# Side-chain replacements in a minibinder against SapC

The target was the SapC protein from Hyphomicrobiales.

Target sequence: MYKNLAPFSYERKRLELFNIFQYKHLNKTITFPVSLVEVNNVAHSYPVLWQRNKDGVELVALVGLEADHNYALSRHPNFVQCNLLILEAYPFALAKTDKDNHWRILVDEVMGQGEDDPAPLRTAAGELSPEADHRLSALRIFAESYGRTQALSQLLDRVGLLKPWDVSLKIGERFVGLQGLEVLDRDVDIRRLKLAGVIEQVGWDAIHLATMHELSLFRMQNLLEARTAPRAA

Starting binder sequence: MYVKGKPEVFSLHGEPYYILEIFVFPDGDDVDDEYQGESYAVQVPLDPGEKPTPEHLEKLIKMGKEKIKKEYPDEDIDIEVQ

Backbone model:
Amino acid sequence: MYKNLAPFSYERKRLELFNIFQYKHLNKTITFPVSLVEVNNVAHSYPVLWQRNKDGVELVALVGLEADHNYALSRHPNFVQCNLLILEAYPFALAKTDKDNHWRILVDEVMGQGEDDPAPLRTAAGELSPEADHRLSALRIFAESYGRTQALSQLLDRVGLLKPWDVSLKIGERFVGLQGLEVLDRDVDIRRLKLAGVIEQVGWDAIHLATMHELSLFRMQNLLEARTAPRAA
Amino acid sequence: MYVKGKPEVFSLHGEPYYILEIFVFPDGDDVDDEYQGESYAVQVPLDPGEKPTPEHLEKLIKMGKEKIKKEYPDEDIDIEVQ
């Protein structure tokens, strides 16, 4: 997702803000981080589940089945009413430092492709441009629950509630496997026991996320319809 | 010209990056004030489980010098790493 990260500074005179569709590299990514504040909205359009990384798990939305088929950057009817906050905030990103364990804003310094003129970071009056303010506001909303989203996801992982999601999908005449995705354990007794412990520790957020996650898996149908539809009307 | 480099590992969504933040002070002043010089950044992604190595830092320094040289083509660039 990110190509050239730098610490964000309001004094960056060369930072330009392109239309999201001009960042062509984003089409290669089919999972994007999700924060609890947006999970209800996202779960109506996309599967919300976990991606296994080396350092643990990340709550993500599955926005496509293959690279170059990212429906979060499309006008497809199944997805047009759902915007991921992390994409609305792009190129701004939220990062944690190793030194002080604090959150910082980074920016992805990428030149947009295509003919549309970029927006500046600042107006002539020296204030943040409307476009910059909009994107940073989306990042701020994302950040409101991101820390506890990560903590809850790591807790679900530590108690052994997350299991690999073995999905093989037929697209035309070939099969596509999804890699590194995880879901809540489907064993009802194990889930009931371990989830009760998580609920006792973190309360409502555990019930909320577990419910939205399970309901969101039916949204795989949106992705399959979009990928297999022969043409737009 | 005085050039400082500050390397740091950042974690974005479970993905580690080694980032060298570079501060350029064109007047060559050795002032320790929080001077707002020109800032640049260069990065390398880290592989799963990989800690930053001296080779990573050497690559970042080279990348940083190339970036600065685009703006100051006639300067000898020496990045003082902290």
């Amino acid at each position: 997702m990110y190509k050239n990260l730098a610490p964000f500074s309001y004094e960056r005179k060369r930072l330009e803000l392109f239309n999201i569709f001009q960042y062509k590299h984003l089409n290669k990514t089919i999972t994007f981080p999700v924060s609890l504040v947006e999970v209800n909205n996202v779960a109506h359009s996309y599967p919300v589940l976990w991606q296994r990384n080396k350092d643990g798990v990340e709550l993500v939305a599955l926005v496509g089945l293959e690279a170059d088929h990212n429906y979060a950057l499309s006008r497809h009817p199944n997805f047009v009413q759902c915007n991921l906050l992390i994409l609305e905030a792009y190129p701004f990103a939220l990062a944690k430092t190793d030194k002080d364990n604090h959150w910082r804003i980074l920016v992805d310094e990428v030149m947009g492709q295509g003919e549309d003129d970029p927006a500046p970071l600042r107006t002539a009056a020296g204030e943040l441009s409307p476009e910059a303010d909009h994107r940073l506001s989306a990042l701020r909303i994302f950040a409101e629950s991101y820390g506890r989203t990560q903590a809850l996801s790591q807790l679900l992982d530590r108690v052994g509630l997350l299991k690999p999601w073995d999905v093989s999908l037929k697209i035309g005449e070939r099969f596509v496997g999804l890699q590194g995705l995880e879901v809540l354990d489907r064993d009802v007794d194990i889930r009931r026991l371990k989830l009760a412990g998580v609920i006792e520790q973190v309360g409502w957020d555990a019930i909320h996320l577990a419910t939205m996650h399970e309901l969101s898996l039916f949204r795989m149908q949106n992705l399959l319809e979009a990928r297999t539809a022969p043409r737009a009307a | 010209m005085y050039v400082k480099g500050k390397p740091e590992v950042f974690s974005l969504h479970g993905e580690p990056y080694y980032i060298l933040e570079i501060f350029v002070f064109p007047d060559g002043d050795d002032v320790d004030d929080e001077y707002q010089g020109e800032s640049y950044a260069v990065q390398v992604p880290l592989d799963p489980g990989e800690k930053p190595t001296p080779e990573h830092l050497e690559k970042l320094i080279k990348m940083g010098k190339e970036k600065i040289k685009k703006e100051y083509p006639d300067e000898d660039i020496d990045i003082e790493v902290q």

All structures and outcomes described here were predicted computationally, and none was checked by experiment.

## 1. L12W

Binder L12, in the first strand, lay against target Y2, L5, A95 and L106. With L12W in place, the target was predicted to be engaged far more weakly than by the parent sequence. No reliable binding pose emerged, possibly because the indole was too large for this hydrophobic site.

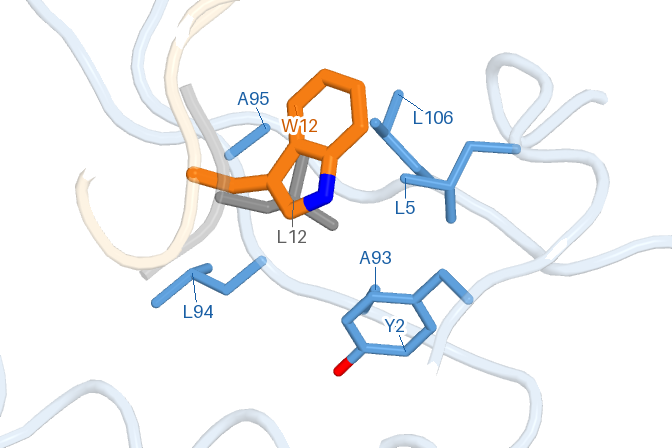
L12W near target Y2, L5, A95 and L106, with the old side chain in gray, the new one in orange and target residues in blue. Throughout, dashed lines are the polar contacts of just the one model drawn; the text follows the consensus of the predictions, so the two can differ.

## 2. F10H

Binder F10, in the same strand, contacted target A95, T97, R104 and L106. The modelled effect of F10H on binding was strongly detrimental. The binder could not be placed with confidence, suggesting that a smaller, more polar ring covered this patch poorly.

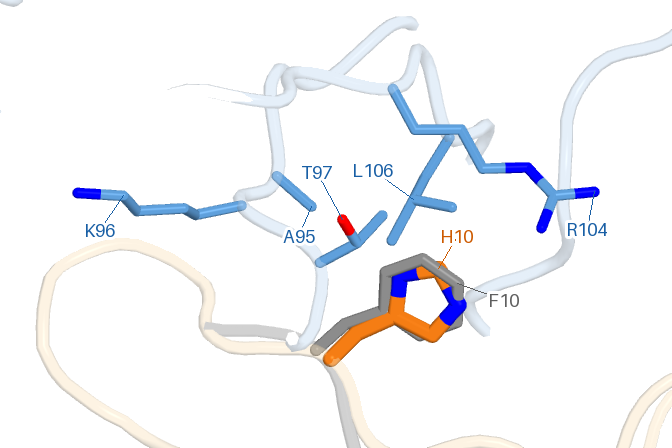
F10H beside target A95, T97, R104 and L106.

## 3. I19E

In the binder's second strand, I19 rested on target L5. Once I19E was in the sequence, predicted affinity was much lower. The complex became uncertain, plausibly because burying a carboxylate against leucine carried a desolvation cost.

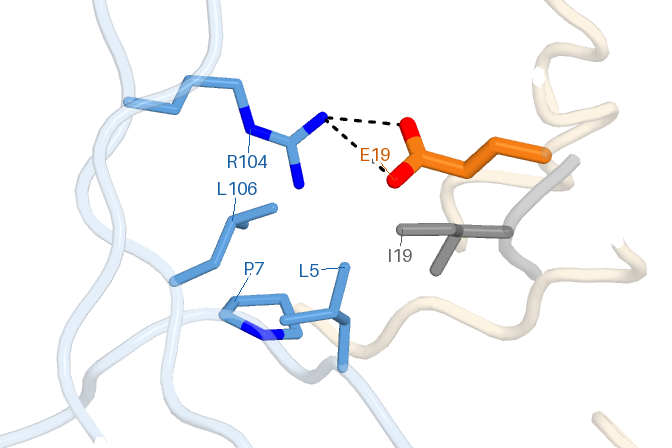
I19E with target L5, P7, R104 and L106.

## 4. E21F

Further along that strand, binder E21 touched target P7. With E21F in place, computed engagement fell far below that of the parent sequence. No dependable pose was available to explain the loss, although an acidic side chain may have suited the nearby target arginines better than a bulky ring.

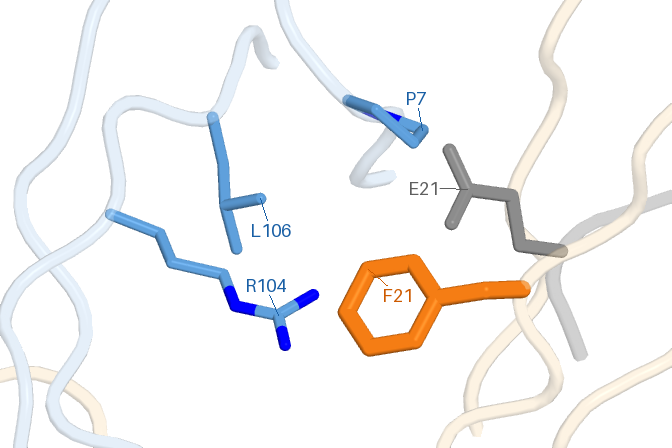
E21F near target P7, R104 and L106.

## 5. P48A

Binder loop residue P48 sat against target K54. The predicted effect of P48A on binding was strongly favorable, and this design became the parent sequence.

A48 kept the K54 contact. Elsewhere, binder G14 gained a main-chain hydrogen bond with target D55, binder E15 met target K54, and binder E8 hydrogen-bonded to target T97. Removing the proline's backbone constraint may have let neighboring segments settle against the target.

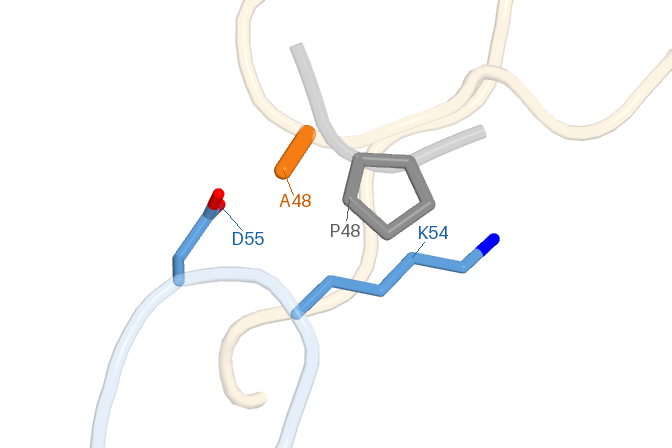
P48A beside target K54 and D55, with the previous binder superimposed on the new pose.

## 6. E8K

Binder E8, in the first strand, formed a salt bridge with target R104, hydrogen-bonded to T97 and touched K99, while lying near the like-charged D98. Once E8K was introduced, expected affinity dropped sharply. The binder adopted a different pose, in which K8 paired with target D133 and hydrogen-bonded to S137. Repulsion from target R104 and K99 probably disfavored the original arrangement.

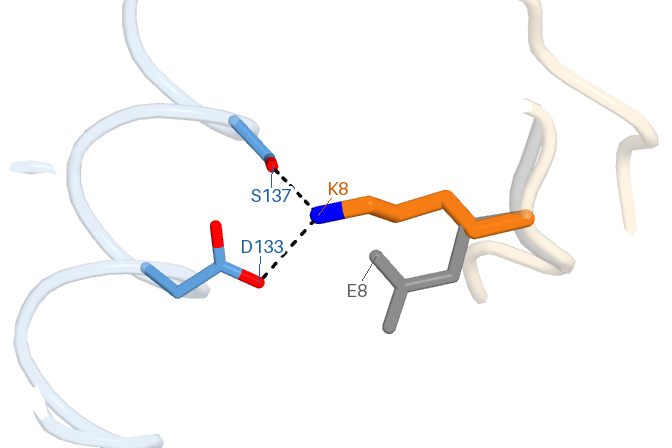
E8K with target D133 and S137, the previous binder being overlaid on the new pose.

## 7. A41I

In the third strand, binder A41 faced target A6. With A41I in place, the target was predicted to be held much less well than by the parent sequence. I41 reached target A6 and P7, and binder E21 gained a salt bridge with target R104. However, binder F10 lost target P7 and R104, and binder L12 lost target L5. The added bulk may have pried the first strand's side chains away.

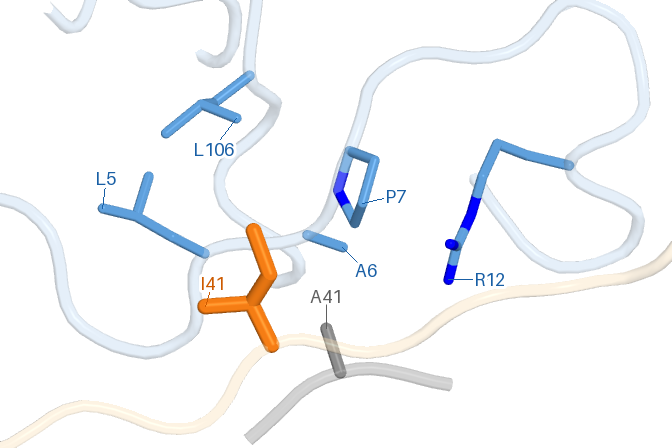
A41I among target L5, A6, P7, R12 and L106.

## 8. S11V/S39Q

Binder S11, in the first strand, shared a backbone hydrogen bond with target K96, and binder S39, in the third, hydrogen-bonded to target R12. The computed effect of S11V/S39Q was favorable, and both replacements were carried forward.

V11 retained the backbone bond, whereas Q39 only grazed R12. Binder D33 gained a salt bridge with target K13, and binder E21 lost one with target R12. Valine's preference for strands may have steadied the backbone pairing, but neither replacement was examined alone.

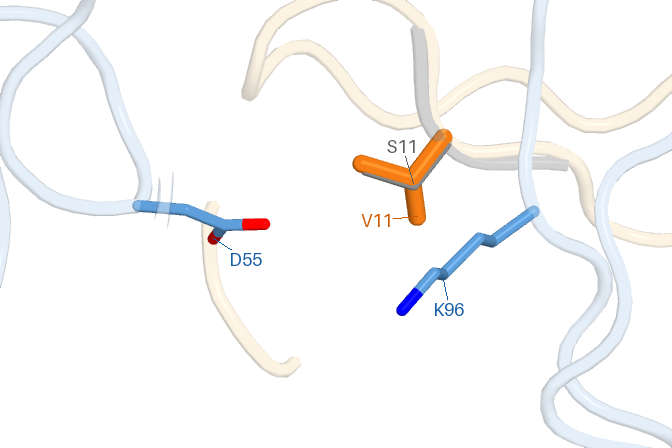
S11V beside target D55 and K96.

## 9. E15S/A41L

Binder E15, in the second strand, lay against target K54 and formed a salt bridge with it, while binder A41 touched target A6. Once E15S/A41L was in the sequence, predicted affinity was far lower. No trustworthy pose was found. Crowding at position 41 would agree with the A41I result, but removal of the charge pair could also have contributed.

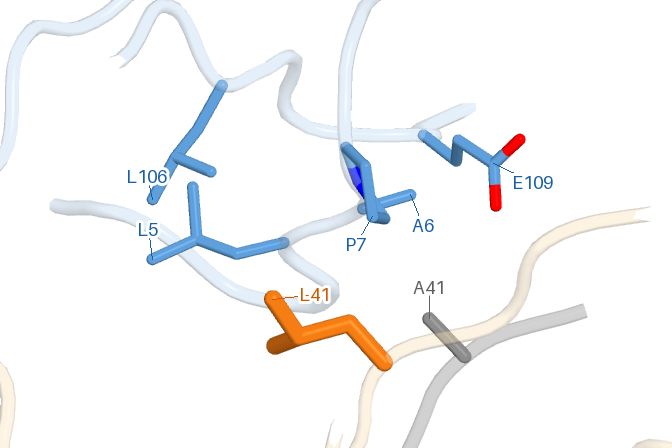
A41L near target L5, A6, P7, L106 and E109.

## 10. Y17I

Binder Y17, in the second strand, leaned on target L5. With Y17I in place, modelled engagement was better than that of the parent sequence, and the replacement was retained.

I17 made only marginal contact with target L5 and L106. Binder L12 lost target L106, and binder H13 lost target Y2. These contacts did not explain the gain, though a β-branched residue may have stabilized the strand.

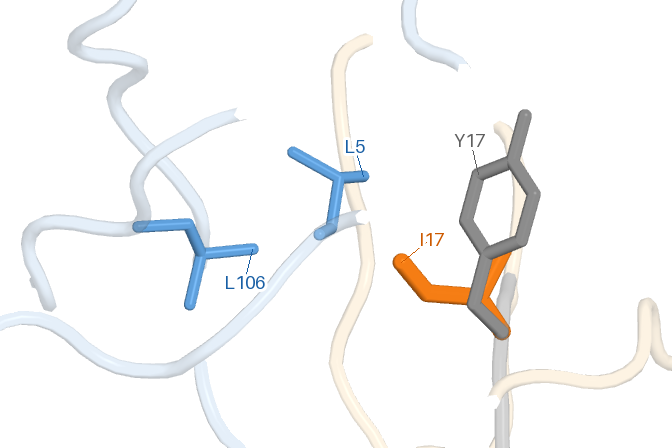
Y17I with target L5 and L106.

## 11. I17F/Q39M

In the new parent sequence, binder I17 skimmed target L5 and L106, and binder Q39 now hydrogen-bonded to target R12. The predicted effect of I17F/Q39M on binding was detrimental.

Binder F17 and Q43 packed against target L5, and M39 touched R12 without the hydrogen bond. Binder H13 lost target E58, and binder G37 lost its backbone bond to target R14. Either the restored aromatic ring or the missing amide could have been responsible.

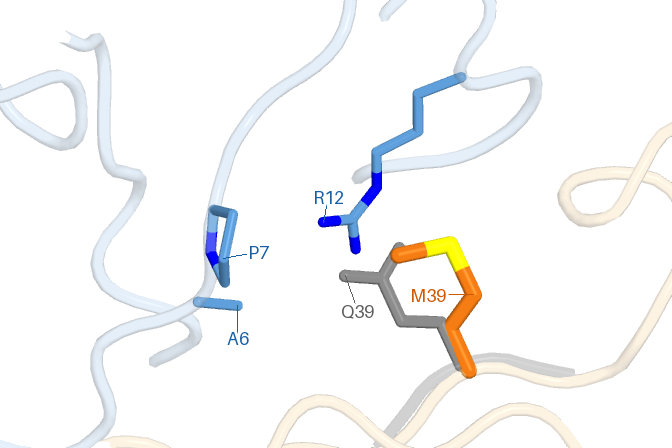
Q39M beside target A6, P7 and R12.

## 12. V11A/Y35L

Binder V11 paired with the backbone of target K96, and binder loop residue Y35 spanned target S9, E11 and R12. Once V11A/Y35L was introduced, computed affinity fell steeply.

A11 kept the backbone bond, but L35 reached only target E11. Binder H13, G14 and P16 lost their respective contacts with target E58, D55 and K54. A less stable first strand and reduced loop packing may both have mattered, and this design could not separate them.

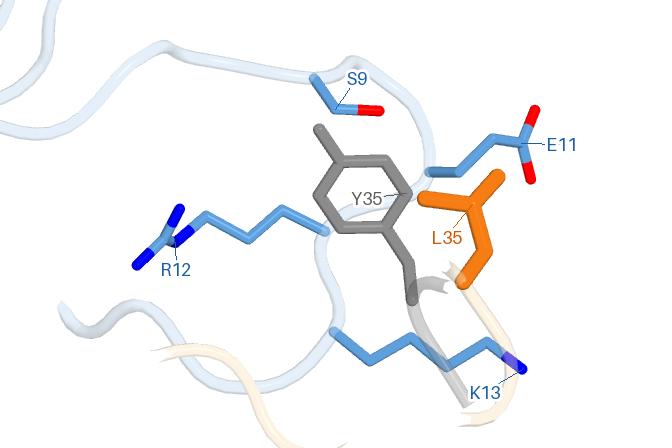
Y35L from the paired replacement, with target S9, E11, R12 and K13.

## 13. G37Q

The backbone of binder loop residue G37 hydrogen-bonded to target R14. With G37Q in place, the target was predicted to be engaged less well than by the parent sequence.

Q37 scarcely reached target K13. Binder E38 and E71 gained salt bridges with target R14, but binder D33 lost target K13 and binder Y35 lost target S9. Glycine probably allowed a loop conformation less accessible to glutamine.

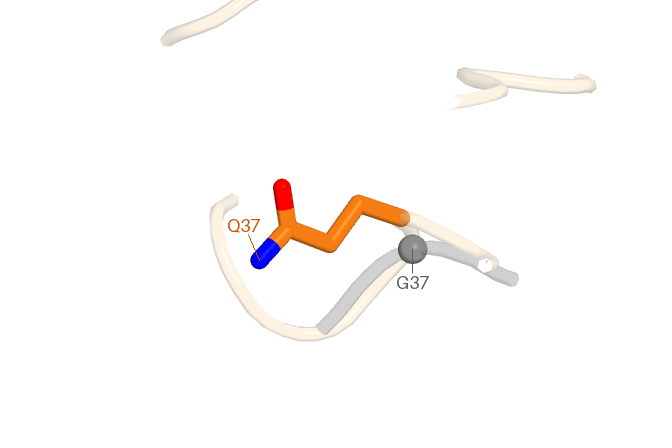
G37Q, with no target residue near enough to be drawn.

## 14. D33T

In the same loop, binder D33 formed a salt bridge with target K13 while sitting near the acidic target E11. The modelled effect of D33T on binding was unfavorable. T33 made no persistent target contact, binder Y35 lost target R12, and binder G37 lost its bond to target R14. The salt bridge appeared to help anchor the loop, outweighing any repulsion from E11.

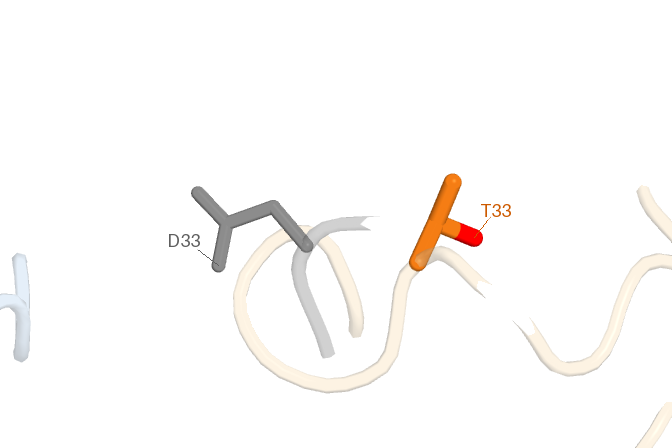
D33T, with the previous binder superimposed on the new pose and no target residue within drawing range.

## 15. Y35L

Binder Y35, which covered target S9, E11 and R12, was next replaced on its own. Once Y35L was in the sequence, expected affinity was lower. L35 touched only E11, and binder D33 and G37 lost their links to target K13 and R14, respectively. The broad tyrosine ring probably fitted this polar surface better than leucine. The loss was smaller than with V11A/Y35L, implying that V11A had carried a cost as well.

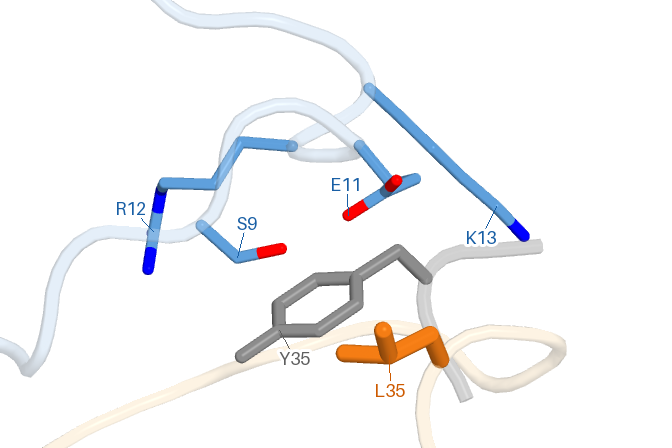
Y35L alone, beside target S9, E11, R12 and K13.

## 16. H13I/Q43D

Binder loop residue H13 nestled among target P33, E58, F142 and Y146, hydrogen-bonding to Y146 and, through its backbone, to N53. Binder Q43, in the third strand, hydrogen-bonded to the backbone of target L5. With H13I/Q43D in place, predicted engagement was far poorer than that of the parent sequence.

I13 retained only packing against P33 and Y146, and D43 merely brushed target N4 and L5. Despite some gains, including a salt bridge from binder D47 to target K54, binder V9 and G14 lost their backbone bonds to target D98 and D55. Both replacements removed side-chain hydrogen-bond donors, so either could have caused the decline.

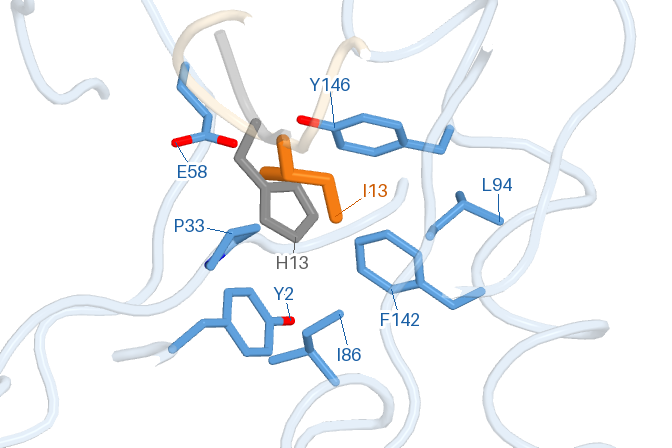
H13I among target P33, E58, F142 and Y146.

## 17. F10I

In the parent sequence, binder F10 contacted target P7, A95, T97, R104 and L106. The computed effect of F10I on binding was severely detrimental. I10 kept only L106. A few contacts formed elsewhere, including one from binder I19 to target P7, but binder D33, Y35 and G37 lost contacts with target K13, R12 and R14, respectively. Hydrophobicity alone seemed insufficient without the reach of the phenyl ring.

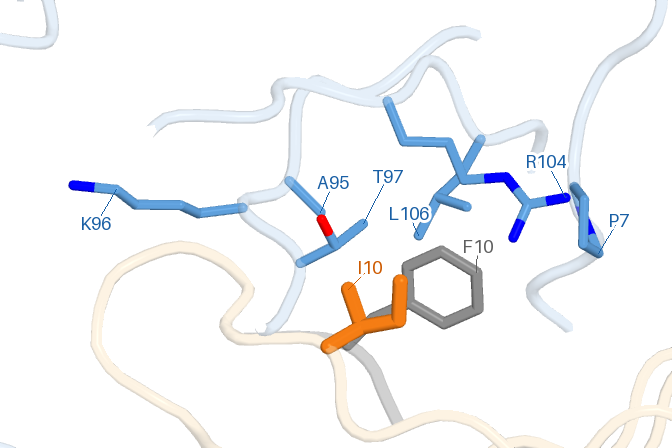
F10I with target P7, A95, T97, R104 and L106.

## 18. F10Q

Binder F10, still seated on target P7, A95, T97, R104 and L106, was replaced with glutamine. Once F10Q was in the sequence, predicted affinity was much lower. The model settled on no convincing pose. Together with the histidine and isoleucine results, this suggested that the patch favored a large, flat, nonpolar side chain.

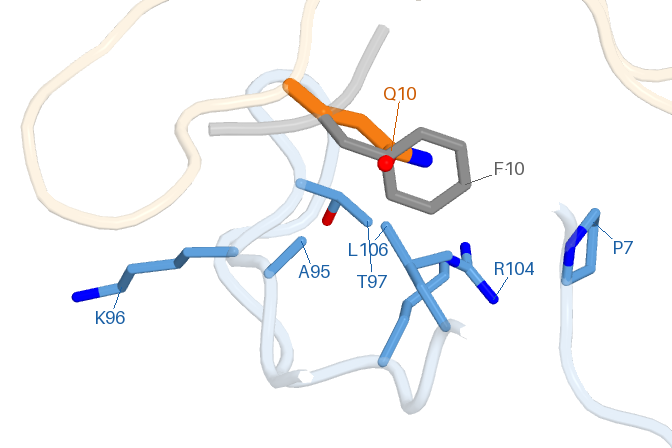
F10Q near target P7, A95, T97, R104 and L106.

## Final sequence and interface preferences

Design 10, carrying S11V/Y17I/S39Q/P48A, ranked highest and was predicted to bind far better than the starting sequence, with a confidently modelled interface.

Final binder sequence: MYVKGKPEVFVLHGEPIYILEIFVFPDGDDVDDEYQGEQYAVQVPLDAGEKPTPEHLEKLIKMGKEKIKKEYPDEDIDIEVQ

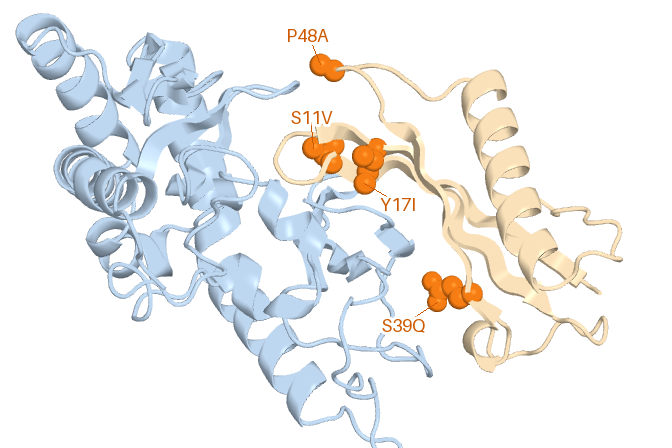
The whole final complex, with the target in pale blue, the binder in pale orange and side chains differing from the start as orange spheres.

The predictions favored a binder whose first strand paired with the backbone of target K96 and D98 and presented F10 and L12 to the patch around target A95. Phenylalanine outperformed every alternative tried at binder position 10. The preferred supporting residues were β-branched at 11 and 17, hydrophobic at 19, small at 41, and alanine rather than proline at 48.

Around this center, the models favored acidic binder residues at 8 and 33, opposite target R104 and K13, together with binder E21, Y35 and G37. Binder H13, E15, Q39 and Q43 supplied polar contacts to target Y146, K54, R12 and the L5 backbone, respectively, although each was varied only alongside another position. The predictions argued against added bulk at binder positions 12, 21 and 41, charge at 19, charge reversal at 8, and replacements that loosened the loop from 33 to 37.